The target is a single-stranded DNA-binding protein from Streptomycetaceae, one of the proteins that coat and protect exposed DNA strands. The site is a surface of beta strands and adjoining loops, where a largely nonpolar patch of alanines and a phenylalanine is accompanied by several arginines and exposed backbone groups.

The target sequence is: MNETVLCVVGNVATRPVYRELPNGPSARFRLAVTARYWDREKNVWTDGHTNFFTVWANRQLAVNVAASVEVGQPLVVQGRLKVRTEMREGQQQAWASADIDAVTIGHDLTRGTAAFRRSAKPETPARAETRPEPQWETPPPSEPDAQQDPETVLVT

The starting design is a 68-residue helical minibinder: NLNDFLEFVDDLEEQAEDEEIKAAFKALKKKLRKKGSISDKDFNKFYREYMNAYANKKAYLKFLKKYQ

All structures and binding effects described here are computed, and none has been measured.

Two binder helices make most of the contacts. Helix 1 sets acidic side chains against the target's Arg28, Arg30 and Arg88, while helix 3 runs from the target's His49 past Phe52 and Ala13 to Val71. Each candidate carries one or two edits to the best binder so far, called the parent, and is judged against it.

The first candidate changes Asp40 to Gln in helix 3, where the aspartate rests against the target's His49 and hydrogen bonds to it. The prediction flags this edit as probably looser than the parent. The candidate cannot be placed reliably on the target, so its contacts offer no explanation. Asp40 stays.

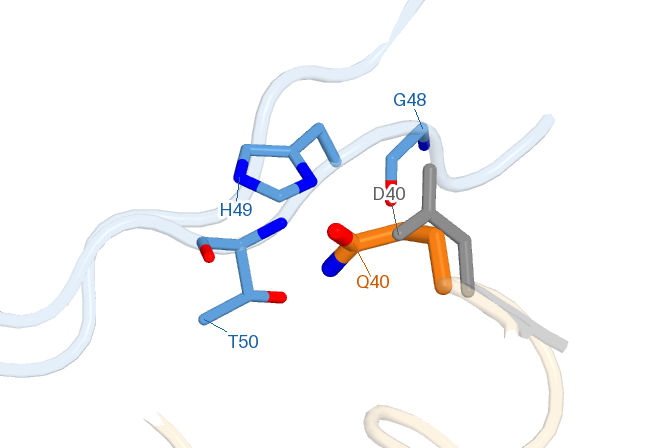
Asp40 to Gln is laid onto the parent's pose, with the old side chain gray, the new one orange and the target's Gly48, His49 and Thr50 blue. Only one of the repeated predictions is pictured each time, with dashes for its possible hydrogen bonds; only those that persist from model to model count as bonds in the text.

Further along helix 3, Tyr47 to Asn replaces a ring that lies on the target's Ala13 and Ala32. With this edit, predicted affinity stays about where it was, and the parent is kept. The asparagine only grazes the target's Ala32 and Phe52, while binder Asp4 gains a salt bridge to target Arg30. That gain may offset the lost packing, or the tyrosine may contribute little overall.

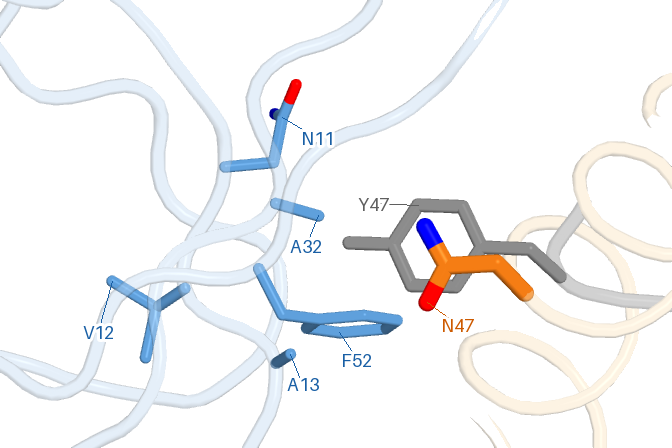
Tyr47 to Asn is shown with the target's Ala13, Ala32 and Phe52.

Lys30 to Arg alters a helix 2 residue with no lasting target contact. The computed effect on binding is neutral. The new arginine also stays clear of the target, which probably explains the result, and the edit is not kept.

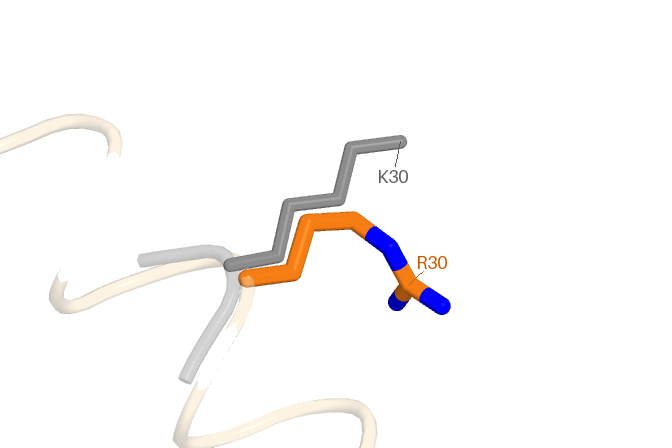
Lys30 to Arg is shown with no target residue close enough to draw.

The next candidate changes Tyr47 to Phe, removing just the hydroxyl from the ring over the target's Ala13 and Ala32. It is flagged as probably much tighter and becomes the parent. The phenylalanine keeps both contacts and adds target Asn11, which binder Met51 now touches too, and binder Asp4 gains a backbone hydrogen bond with target Arg30. A hydroxyl is costly to bury without a partner, so it may have cancelled the benefit of the ring. That would also explain why asparagine could stand in for tyrosine.

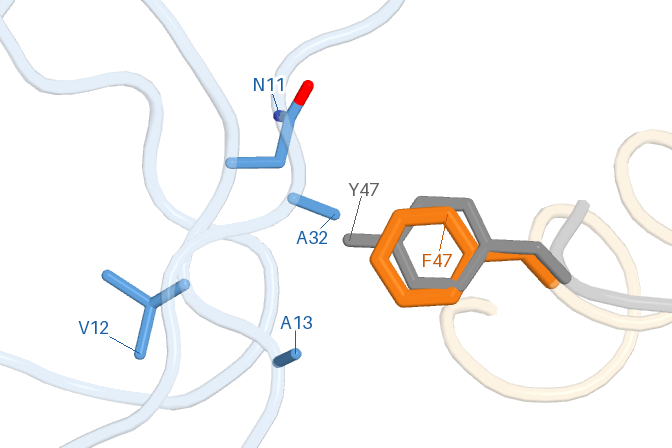
Tyr47 to Phe is shown with the target's Asn11, Val12, Ala13 and Ala32.

In the loop after helix 3, Tyr54 to Arg replaces a ring that leans on the target's Val71. With this edit, predicted affinity falls, so Tyr54 stays. The arginine still touches Val71 and hydrogen bonds to its backbone, but binder Phe47 and Met51 both lose contact with target Asn11. The local gain seems to come at the expense of neighbouring packing.

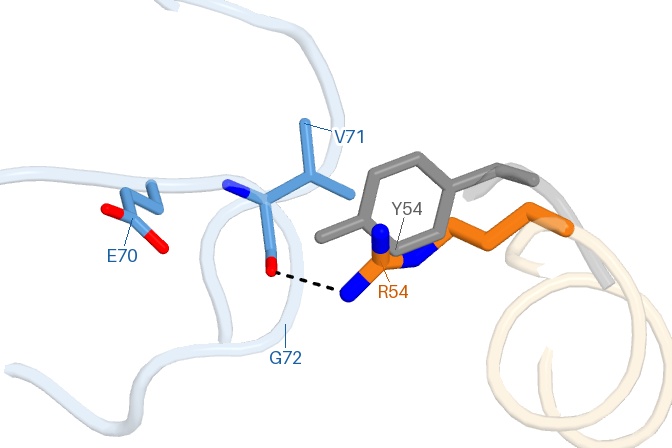
Tyr54 to Arg is shown beside the target's Glu70, Val71 and Gly72.

Asp40 to His and Tyr50 to Met come together in helix 3. The aspartate contacts the target's Gly48 and His49, while the tyrosine hydrogen bonds to the backbone of target Ala13 and lies against Val71. The modelled effect is a large reduction in binding. The histidine gives up His49 for a bond to the backbone of target Asp47, and the methionine, with no hydroxyl to donate a bond, merely brushes Ala13 and Val71. Either loss could be responsible, and both edits are dropped.

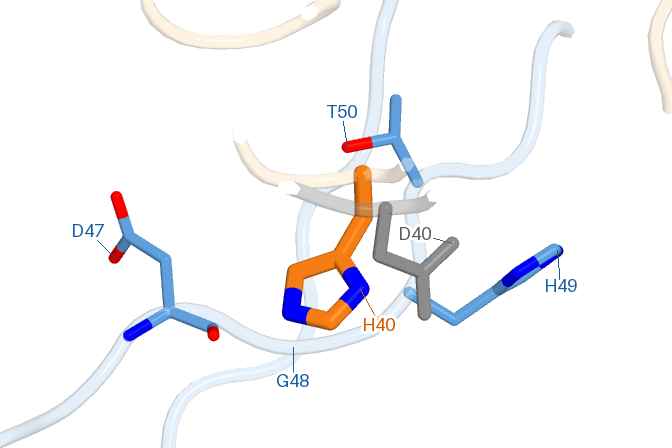
Asp40 to His is shown with the target's Asp47, Gly48, His49 and Thr50.

Another candidate pairs Leu6 to Phe in helix 1 with Phe43 to His in helix 3. The leucine just reaches target Arg88, and Phe43 sits on the target's Thr50 and Phe52. The pair is flagged as probably much looser and is discarded. Phe6 finds no stable contact, while His43 keeps the old partners. A polar ring may suit that nonpolar surface poorly, though the bulkier residue at position 6 could also disturb the binder.

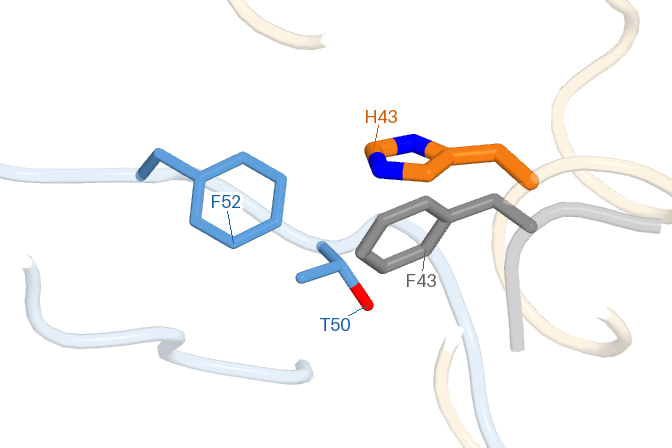
Phe43 to His is shown against the target's Thr50 and Phe52.

Asp10 to Tyr, in helix 1, is next combined with Asp40 to Gln. In the parent, Asp10 forms a salt bridge with target Arg88 and Asp40 bonds to target His49. With these edits, predicted affinity falls sharply, and neither is kept. Tyr10 makes no lasting contact, and binder Glu7 switches from target Arg30 to Arg88. Gln40 still bonds to His49, so its earlier cost is not obviously a matter of a missing hydrogen bond. Removing two negative charges plausibly weakens attraction to this arginine-rich site.

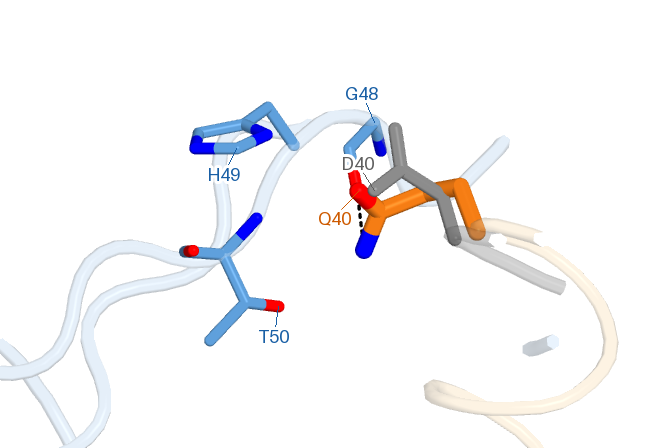
Asp40 to Gln is shown with the target's Gly48, His49 and Thr50.

The next pair is Glu7 to Trp in helix 1 and Asn44 to Thr in helix 3. The glutamate pairs with target Arg30 and touches Trp95, close to the like-charged Glu86. The asparagine hydrogen bonds to the target's Thr50 and Gly48 backbone. The computed effect is a reduction in binding, so the parent stands. Trp7 spreads over the target's Glu86, Arg88, Trp95 and Ser97, Thr44 touches target Asp47, and binder Asp11 loses its salt bridge to target Arg28. The added packing apparently fails to repay the lost polar interactions.

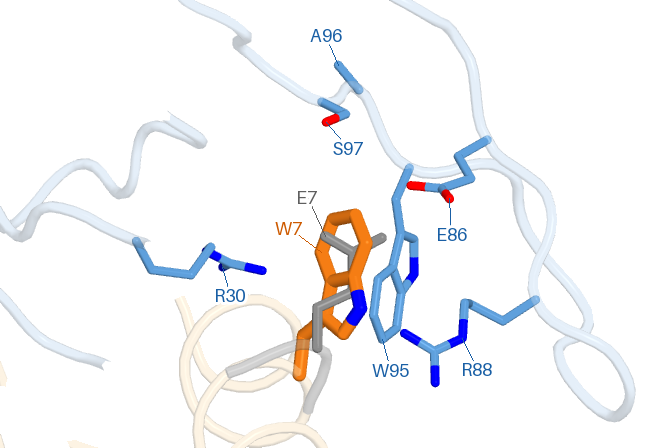
Glu7 to Trp is shown among the target's Arg30, Glu86, Arg88, Trp95 and Ser97.

Early in helix 1, Asn3 to His changes a residue resting on the target's Trp95. It is flagged as probably indistinguishable from the parent, which is retained. The histidine rests on the same tryptophan while binder Glu7 slips off it, suggesting an even exchange.

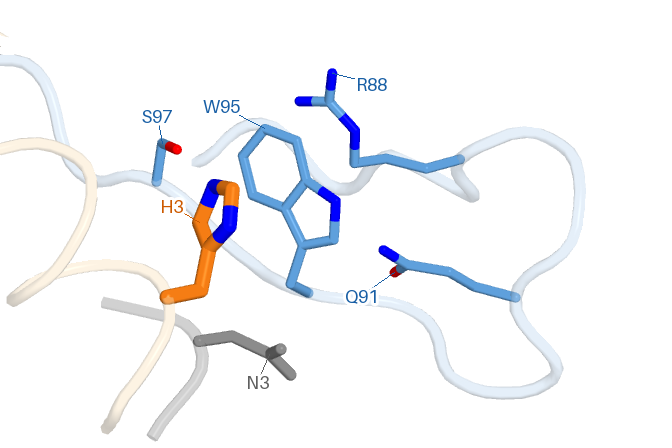
Asn3 to His is shown near the target's Arg88, Gln91, Trp95 and Ser97.

Asn3 to Ala and Gln15 to Tyr edit opposite ends of helix 1. Asn3 touches target Trp95, and Gln15 lies against target Arg15, held by hydrogen bonds involving the backbone. With this pair, expected affinity drops steeply, and both edits are left behind. Each new residue touches the old partner, but the bonds to Arg15 vanish, as does the one from binder Asp4 to target Arg30. Losing the glutamine's amide is a plausible cause, although the alanine's share cannot be separated.

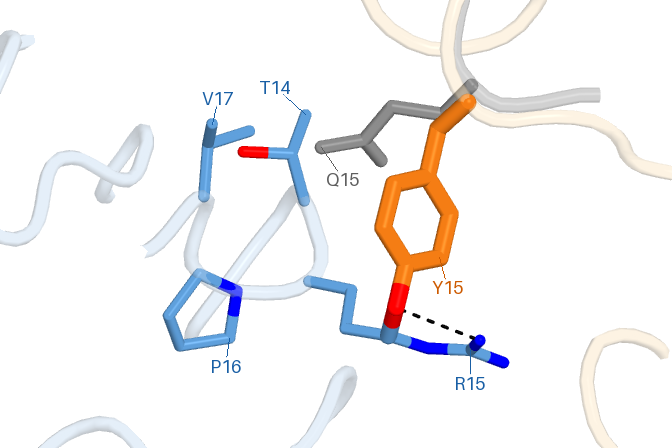
Gln15 to Tyr is shown with the target's Thr14, Arg15, Pro16 and Val17.

Asn3 to His now joins Met51 to Leu in helix 3. The asparagine touches target Trp95, and the methionine touches the target's Asn11 and Gly72. The predicted effect is an improvement, and both edits pass into the new parent. His3 stays on Trp95, and Leu51 keeps only Gly72. Since the histidine alone was neutral, the leucine probably supplies the gain. The contacts do not show why, though a less flexible side chain may lose less freedom on binding.

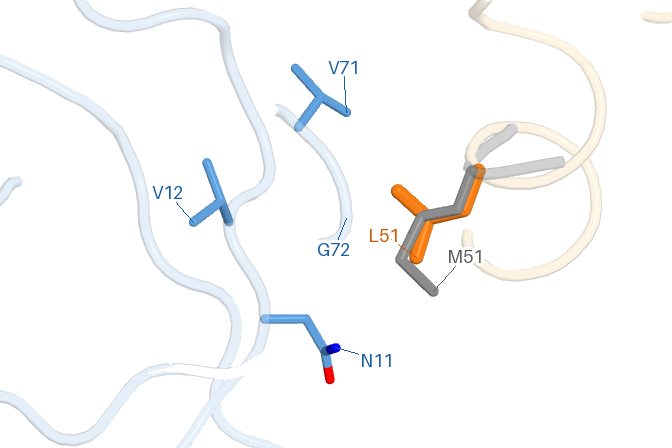
Met51 to Leu is shown with the target's Asn11, Val12, Val71 and Gly72.

Phe5 to Leu and Phe47 to Asp replace two rings. Phe5, in helix 1, has no regular target partner, whereas Phe47 covers the target's Asn11, Ala13 and Ala32. The candidate is flagged as probably far looser and is set aside. Its position on the target is too uncertain to read contacts from. Placing a charge on the alanine patch is the likelier problem, but the edit at position 5 may contribute.

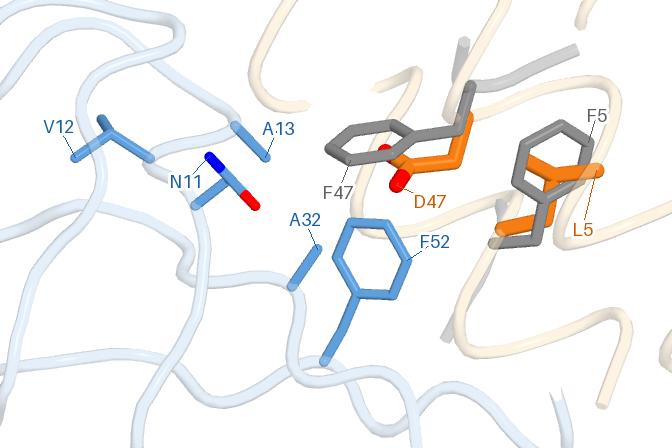
Phe47 to Asp and Phe5 to Leu are shown with the target's Asn11, Ala13, Ala32 and Phe52.

Phe43 to Ile puts a branched side chain where the helix 3 ring meets the target's Thr50 and Phe52. With this edit, predicted affinity rises, and the candidate becomes the parent. The isoleucine touches only Phe52, but binder Phe5 and Phe47 now reach that residue too, and binder Asp4 hydrogen bonds to its backbone. A smaller side chain that remains nonpolar, unlike histidine, seems to let its neighbours close around the target's ring.

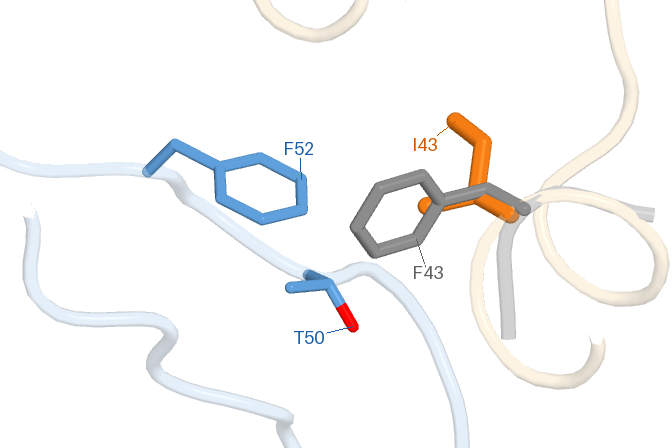
Phe43 to Ile is shown against the target's Thr50 and Phe52.

In helix 4, Lys66 to Arg changes a residue that lies off the interface. The modelled effect is neutral, and the lysine stays. The arginine keeps the charge and finds no target partner, so there is probably little for binding to respond to.

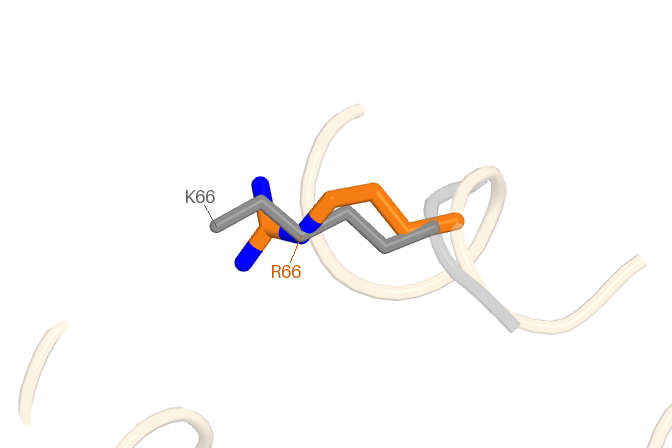
Lys66 to Arg is shown with no target residue near enough to include.

Asn44 to Ser shortens the helix 3 residue that bonds to the target's Gly48 backbone and Thr50. It is flagged as probably no different from the parent and is not adopted. The serine loses both bonds and touches target Asp47, while binder Ile43 picks up Thr50. Those hydrogen bonds may be worth little more than bonds to water. This hints that Glu7 to Trp was the costlier partner of Asn44 to Thr, although threonine and serine need not behave alike.

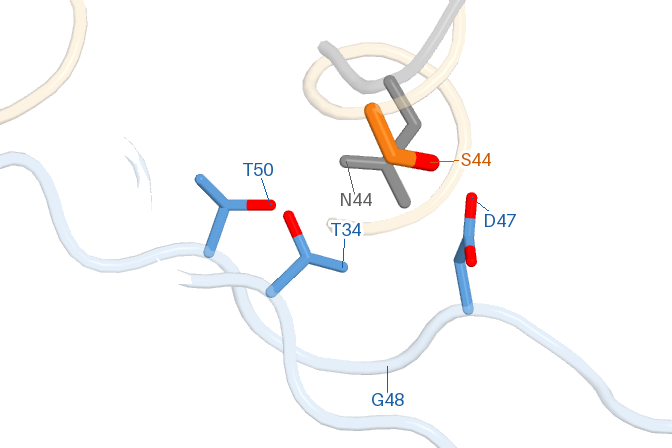
Asn44 to Ser is shown with the target's Thr34, Asp47, Gly48 and Thr50.

Lys26 to Arg edits a helix 2 position without a persistent target contact. With it, computed affinity is essentially unchanged, and the parent remains. The arginine does not engage the target either, which is the likely reason.

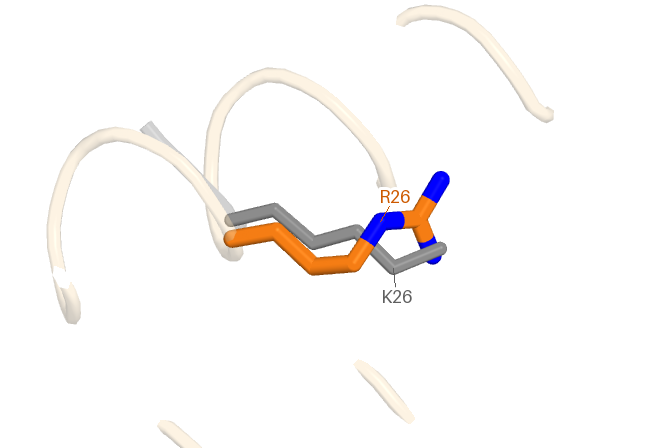
Lys26 to Arg is shown with no target residue within drawing range.

Tyr67 to Phe removes a hydroxyl in helix 4, from a ring with no settled target contact. The predicted effect is neutral, and the edit is not carried forward. The phenylalanine also stays off the interface. The same substitution mattered greatly at position 47, presumably because that ring lies against the target.

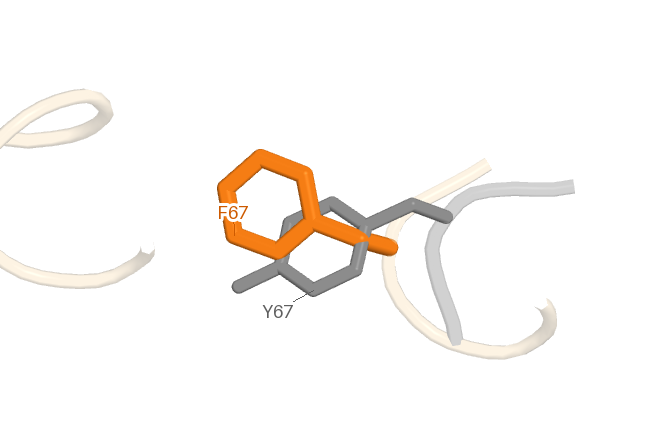
Tyr67 to Phe is shown with no target residue close enough to appear.

The best design overall carries Asn3 to His, Phe43 to Ile, Tyr47 to Phe and Met51 to Leu. It is predicted to bind much more tightly than the starting design, with a confidently modelled interface.

Its sequence is: NLHDFLEFVDDLEEQAEDEEIKAAFKALKKKLRKKGSISDKDINKFFREYLNAYANKKAYLKFLKKYQ

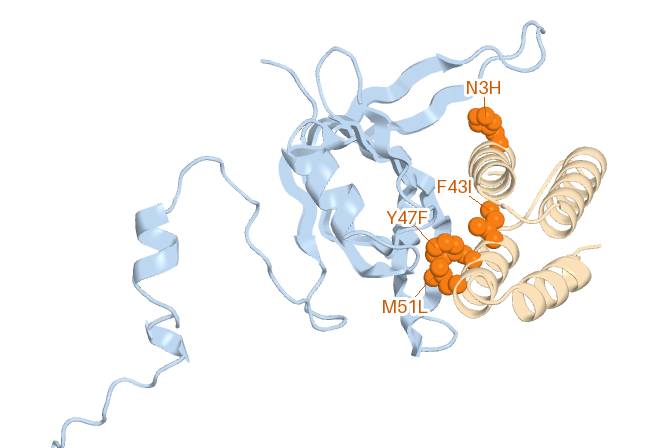
The whole final complex is shown with the target pale blue, the binder pale orange and the side chains that differ from the start as orange spheres.

Against this target, the predictions favor a nonpolar, well-fitted face on helix 3. That means phenylalanine at binder position 47 over the target's Ala13 and Ala32, isoleucine at 43 against target Phe52, and probably leucine at 51 beside target Gly72. Binder Phe5 and Phe8 complete the modelled packing around Phe52, and tyrosine is preferred to arginine at position 54, next to target Val71.

Around this core, the predictions favor keeping binder Glu7, Asp10 and Asp11 near the target's arginines, Asp40 at target His49, and Gln15 and Tyr50 bonded to the target's backbone. Of these, only Asp40 is edited alone and Asp11 is never edited, so the individual roles are less certain. Binder position 3 accepts histidine and position 44 accepts serine, while conservative edits in helices 2 and 4 make no predicted difference. The changes to avoid appear to be polar or charged side chains at 43 and 47, loss of the acidic residues facing the target, and giving up the backbone hydrogen bonds at 15 and 50.